# A minibinder on the strands of a Tnp1/En/Spm-like domain

A phenylalanine near the target's N-terminus, ringed by hydrophobic side chains of the starting binder, is the most distinctive residue of this site. The target is a transposase Tnp1/En/Spm-like domain-containing protein from Mesangiospermae, possibly a single domain of it, and the binder has 74 residues. Every structure and every effect of a mutation described here is inferred from computation, not measured.

Target sequence: MLISINLYLTMSFIFYFRSIKNSKKKCNLLDISGSGKIVAEGHWSSSDPNQLVHFVPLGPNAMRVWVDMPSIPDALLWRPTSELECIKDAVGTTIAWPSKKVVVL

Starting binder: PPKVVAYAEMEDGVRLMIVAKKEEDRVIFDVYYEENGEWVPGLKAIVYKDGRIEIEPLDSYFDDYEVSIEVVPQ

Predicted structure:
């Protein structure tokens, strides 16, 4: 994670935040249908709108999430690809999910 | 006077706010993270004119991060 700060005309400050554990990023993915059900457990990795997820920019109001365990394997993805249609297809890879449907633990 | 110089969102979705205060011989950065609608002090960083950098974690949120600062002349 890089944060660039230009405070002086002659200097910039770049903050580097390198994660050394994934355990603090645990989250639950909620069903996009609004049912309130948990469709997967995972860990989030980015909310940068310019971050690519399967070659598509993440965009606003979205998070990139690694899917660790399915809860409802047949639940449909918010942004399917030709190879990824349901939660079960996404286990072990990243997907985009609506930020309001990601519950950080 | 202190002012907000950056907002960011960490990979875990946690929002950061970085506040800078310019002093004669150093710049003080206070880094806050958002929890339950509040800005919580997370760490303080001090960058001196002589190039010395001090980073002090204030909260366990940053226990899982290696934090460093690079000063880049323009």

That phenylalanine is target F17, which meets binder M10, L16, F62, Y65 and V67. Binder strand 6 pairs with the target backbone from S12 to R18, while strands 1 to 4 cover hydrophobic target residues, including I3, I5, L7, F13 and F15. All mutations are in the binder, and each design is built on and compared with the running best, initially the starting binder.

## The C-terminus and the hydrophobic face

Together, E54A, E56D and Q74N are predicted to render the binder neither more nor less potent at binding the target. The C-terminal N74 keeps the glutamine's hydrogen bonds to target T10 and S12 and adds others to target N6 and the backbone of Y8, L9 and M11. On strand 5, previously without steady contact at either position, A54 rests on target L52 and D56 grazes target L52 and F55. The added contacts bring no net gain, and the mutations are not kept.

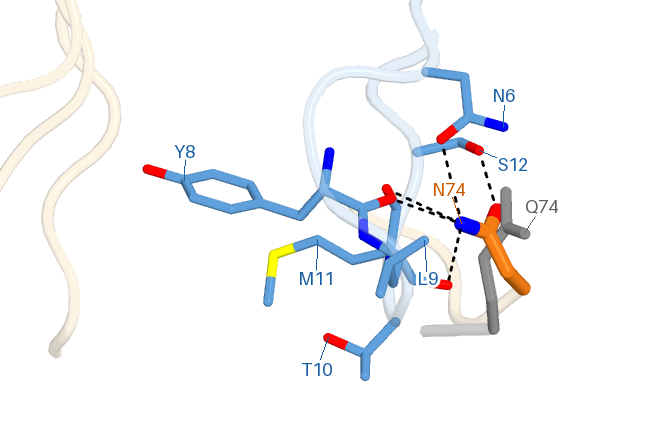
Q74N beside target N6 and Y8 to S12, with the old side chain gray, the new one orange and target residues blue. Only one of the repeated predictions is pictured each time, with dashes for its possible hydrogen bonds; some don't hold up in repeat predictions, and the text doesn't count them.

As for E11T, F29Y and V47E, the binder ends up with worse predicted binding. The model cannot place it reliably, so only the old contacts offer clues. Binder F29 lies against target I5, F13 and F15, and binder V47 against target F13, whereas the loop residue E11 only brushes target M1. A hydroxyl and a carboxylate would be costly to bury in this greasy patch, a plausible cause of the loss.

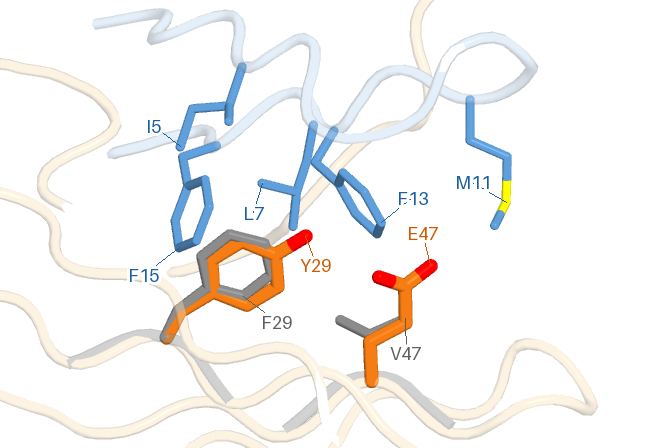
F29Y and V47E overlaid on the earlier pose, with target I5, L7, M11, F13 and F15.

According to the prediction, the E9K/F62Y variant binds the target worse than the running best, again without a dependable pose. Binder E9, on strand 1, hardly reaches target M1, while the loop residue F62 sits against target F17. Either the charge reversal or a hydroxyl beside that ring could be responsible.

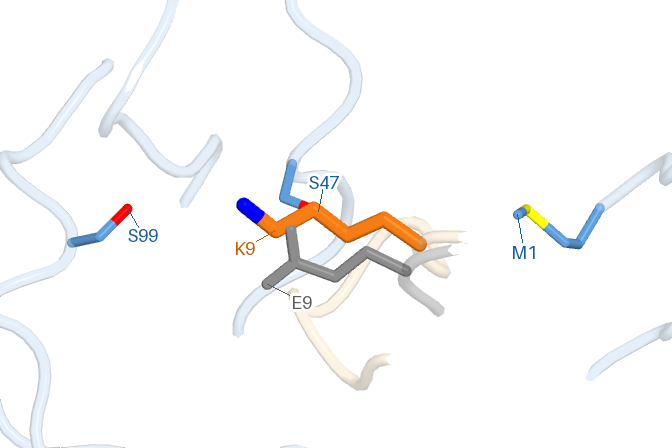
E9K overlaid on the earlier pose, with target M1, S47 and S99.

The E66I/V71L mutant should, by computation, bind the target about as well as the running best. On strand 6, I66 gives up the salt bridge to target R18 but keeps the backbone bond to it and the contact with target I20. L71 covers target M11 and F13 as valine does. The salt bridge seems dispensable in this setting, and neither mutation is retained.

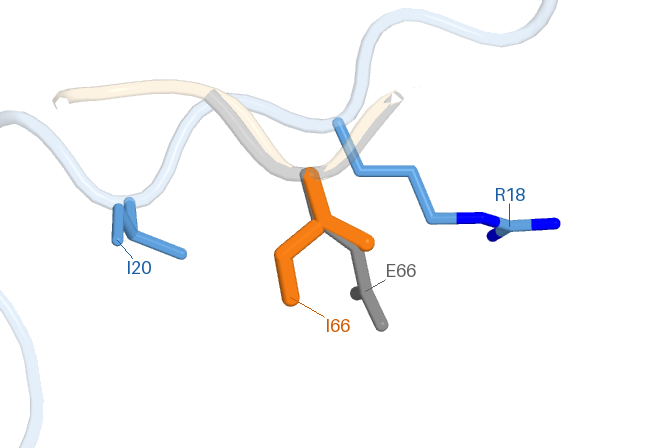
E66I with target R18 and I20.

The computed result for I18W, V27F and V72M is essentially unaltered binding. On strand 2, W18 extends beyond target I3 and I5 to F15 and F17. On strand 3, F27 adds target Y8, M11 and F13 to its contact with L7, while M72 keeps the valine's contacts with target S12 and I14. The face apparently has room for larger hydrophobic groups without rewarding them, so the starting binder stays.

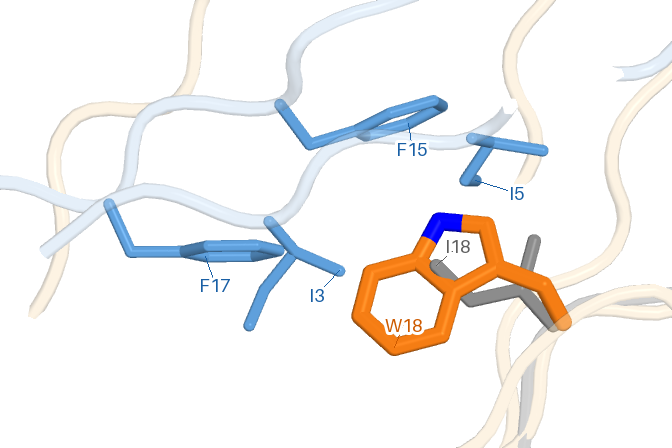
I18W with target I3, I5, F15 and F17.

D12F with F29Y is predicted to render the binder less potent at binding the target, and no reliable complex emerges. Binder D12 is a loop residue with no lasting target contact. F29Y has now appeared in two weaker designs with different partners, which strengthens the suspicion that a hydroxyl suits target I5, F13 and F15 poorly, although it is never tested alone.

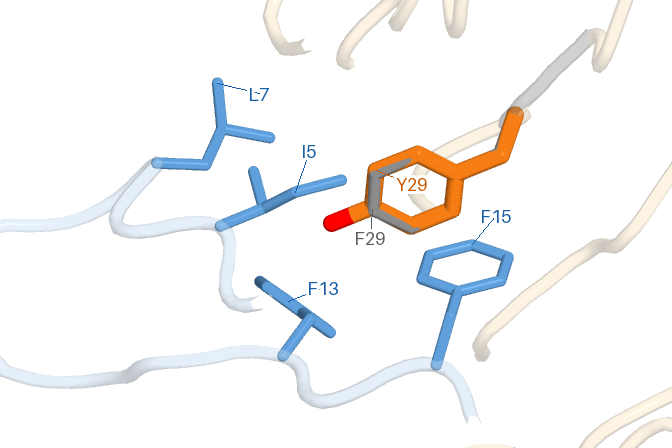
F29Y overlaid on the earlier pose, with target I5, L7, F13 and F15.

## Strand 5 and the loop that follows it

With D64N and E70R, the binder ends up binding about as well as before in the model. N64 keeps its backbone bond to target I20 but leaves target K21. R70 keeps its backbone bond to target I14 but loses the hydrogen bond to target Y16. Nearby, binder D63 gains polar contacts with target R64 and W66. These gains may offset the losses, or the preserved backbone pairing may simply matter more. Neither mutation is adopted.

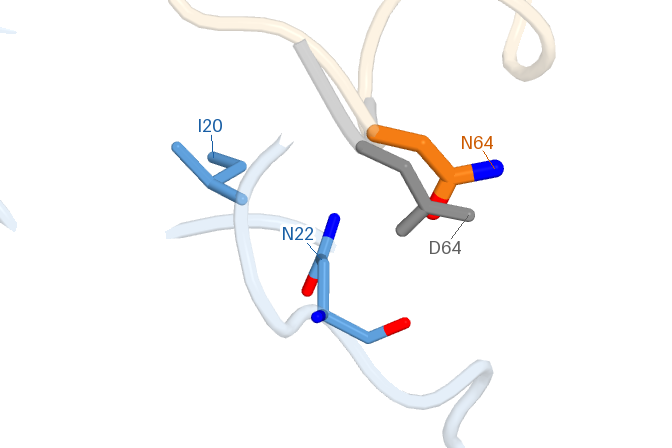
D64N with target I20 and N22.

According to the prediction, the E56D/D63E/Q74N variant binds the target better than the running best. D56 now hydrogen-bonds to the backbone of target H54 and F55, a job suited to a short carboxylate. Where D63 only skims target I20, the longer E63 hydrogen-bonds to target H43 and lies against W66. N74 again engages the backbone of the target loop around L9.

E56D and Q74N gave no gain alongside E54A, so D63E may be what helps this edge of the binder settle, though the comparison does not isolate it. All three mutations are carried forward.

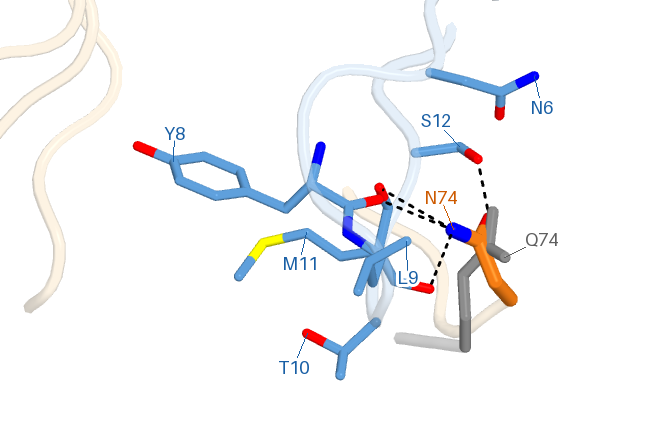
Q74N with target N6 and Y8 to S12.

The V5E/D56S mutant is expected to bind the target less avidly than the new running best. On strand 1, E5 loses the valine's contact with target I5, as might be expected of a charge beside a hydrocarbon side chain. S56 drops the bonds to the backbone of target H54 and F55 and only brushes L52. Two separate regions suffer, and either could account for the loss.

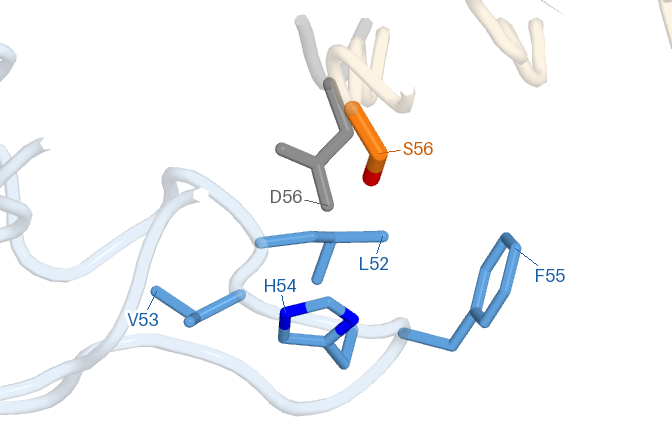
D56S with target L52, V53, H54 and F55.

Computed for E9D, S60L and V71Y: weaker binding to the target, with no trustworthy pose. Binder E9 is again marginal to target M1, but the loop residue S60 touches target W66 and forms a backbone bond with target G92. V71 sits on target M11 and F13, where leucine was tolerated. Tyrosine may be too large or polar there, or leucine may crowd the loop at position 60.

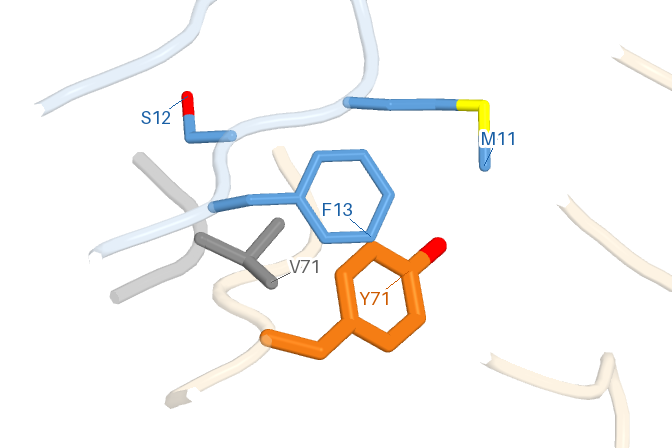
V71Y with target M11, S12 and F13.

V27Y, D56H and E63V render the binder less potent at binding the target, the model predicts. Y27 keeps target L7 and trades Y8 for M11 and F13, resembling the tolerated phenylalanine. H56 loses all steady contact, and V63 leaves target H43 and W66 to graze I20. Binder K22 also releases target L7. The loss of both carboxylates is a reasonable explanation, although the tyrosine hydroxyl may contribute.

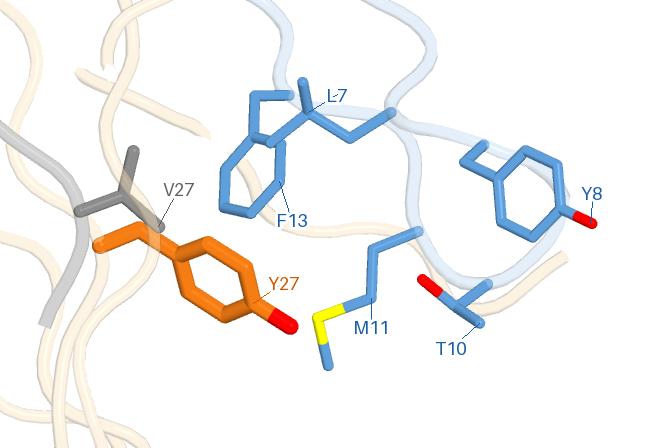
V27Y with target L7, Y8, T10, M11 and F13.

## The paired strand and the core beside it

As for E66F and V67L, the binder ends up binding worse in the prediction. F66 preserves the backbone bond to target R18, and L67 adds target F15 to its contact with F17. Elsewhere, binder E54 slips off target F55. These modest shifts do not clearly explain the result.

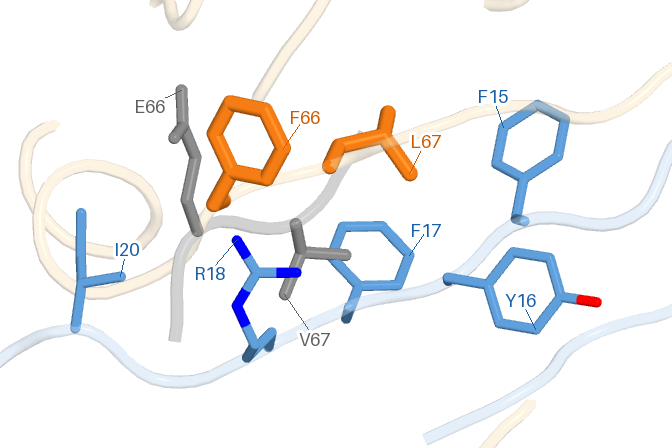
E66F and V67L with target F15 to R18 and I20.

According to the prediction, the E9M/L16F/S68P variant binds the target far worse than the running best, and its position on the target is uncertain. Binder S68 pairs through its backbone with target Y16. Proline lacks an amide hydrogen and distorts strands, making it the leading suspect. Phenylalanine at position 16 could also crowd target F17. Binder E9 scarcely contacts target M1, yet all three designs that change it lose a reliable pose, so it cannot be assumed free to vary.

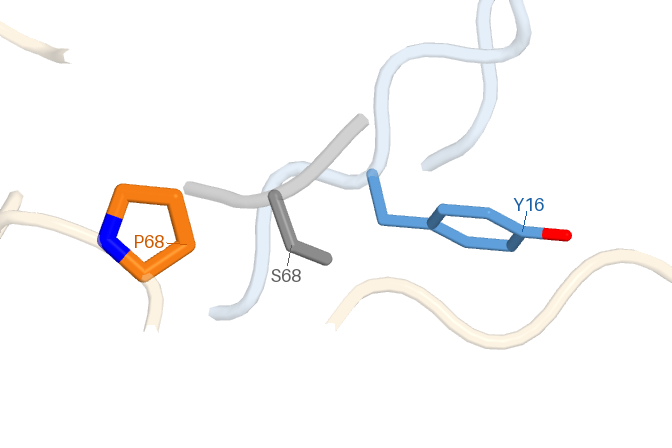
S68P overlaid on the earlier pose, with target Y16.

The F29I/E70I/V71R mutant should bind the target less avidly than the running best, according to the model, which finds no convincing complex. Isoleucine removes the ring spanning target I5, L7, F13 and F15. I70 cannot make the glutamate's hydrogen bond to target Y16, and R71 would bring a charge to target M11 and F13. The first and last changes seem especially ill suited to a flat, nonpolar surface.

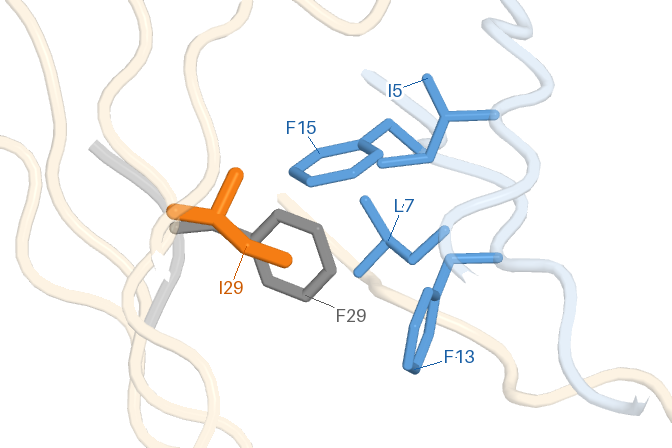
F29I with target I5, L7, F13 and F15.

The computation for V5L, K22R and E70G gives weaker binding to the target. L5 shifts from target I5 to L7. On strand 2, R22 loses the lysine's bond to the backbone of target L7 and its contacts with L7 and Y8. G70 keeps the backbone bond to target I14 but not the bond to Y16. Since E70R shed that bond without a net penalty, the disturbance around target L7 or glycine's poor fit to strands may matter more.

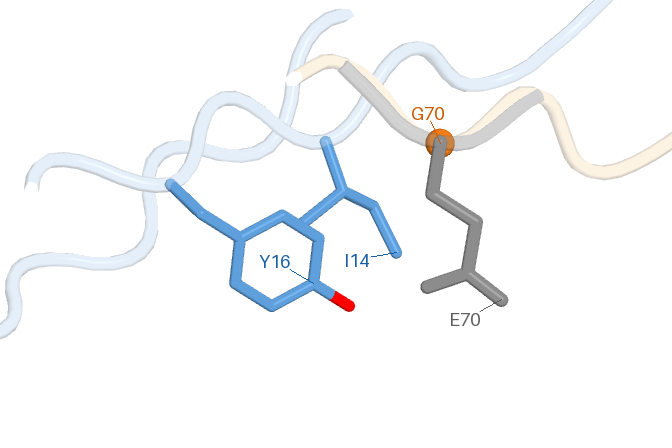
E70G with target I14 and Y16.

## The two edges of the interface

K3R with E54A is predicted to render the binder far more potent at binding the target. R3, on strand 1, only just reaches target L7, where lysine has no steady contact. A54 keeps the contact with target L52 and gives up F55. Around it, binder I53 and I55 gain backbone hydrogen bonds to target Q51 and binder I46 moves onto target L52, while binder L58 loses a bond to target T93.

A small, uncharged side chain may let strand 5 lie closer to this target loop. However, E54A brought no gain in the first design, which lacked R3 and E63, so any benefit seems to depend on context. Both mutations are carried forward.

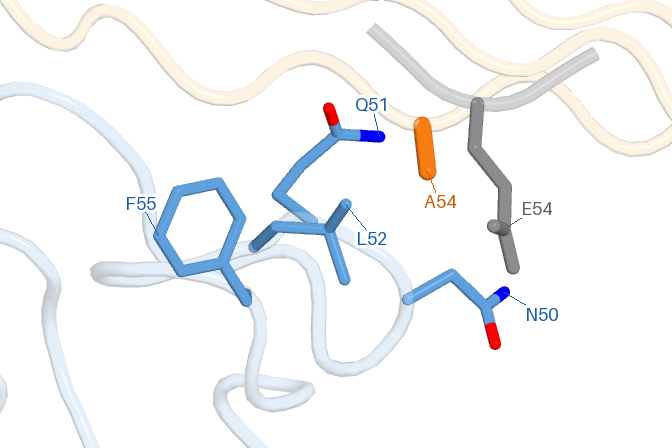
E54A with target N50, Q51, L52 and F55.

With E66K and E70I, the binder ends up with far worse predicted binding. Both backbone bonds survive, but K66 replaces the salt bridge to target R18 with a nearby like charge, and I70 loses the bond to target Y16. Binder I53 also releases target Q51. Earlier designs tolerated losing either side-chain interaction, so repulsion is a plausible added cost, though the double loss or isoleucine itself may contribute.

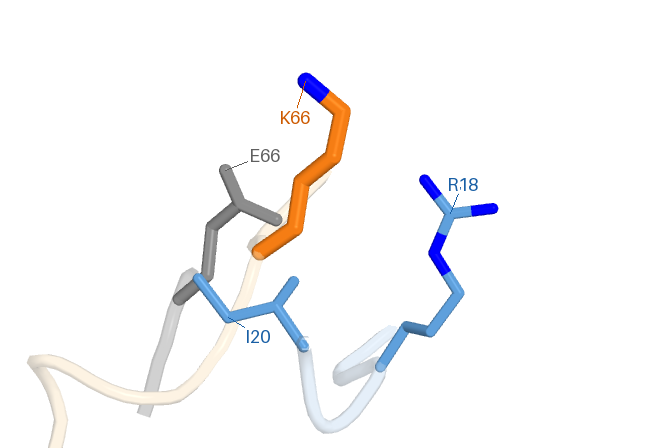
E66K with target R18 and I20.

## What the target asks of a binder

The best design overall carries K3R, E54A, E56D, D63E and Q74N. It is predicted to bind far better than the starting binder, with a confidently modelled interface.

Final binder: PPRVVAYAEMEDGVRLMIVAKKEEDRVIFDVYYEENGEWVPGLKAIVYKDGRIAIDPLDSYFEDYEVSIEVVPN

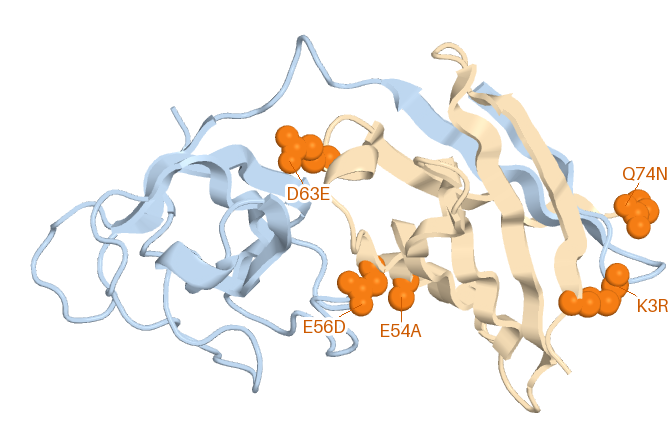
The final complex, with the target pale blue, the binder pale orange and the side chains that differ from the start as orange spheres.

The predictions favor an unbroken strand 6, paired with the target through binder positions 66, 68, 70 and 72, beside a nonpolar face. On that face they favor keeping binder F29 over target I5, F13 and F15, valine at binder positions 5 and 47, valine or leucine at 71, and the hydrophobic group around target F17, including binder L16 and F62. Extra bulk at binder positions 18 and 27 brings no predicted gain.

At the edges, the favored combination is binder A54 against target L52, D56 bonded to the backbone of target H54 and F55, E63 by target H43, W66 and K24, and N74 in the target loop around L9. Binder R3 accompanies these, with K22 retained at target L7 and E66 opposite target R18. Because mutations were always tested in groups, individual contributions remain inferences. The predictions argue against charges or hydroxyls in the hydrophobic core, proline in the paired strand, and a positive charge facing target R18.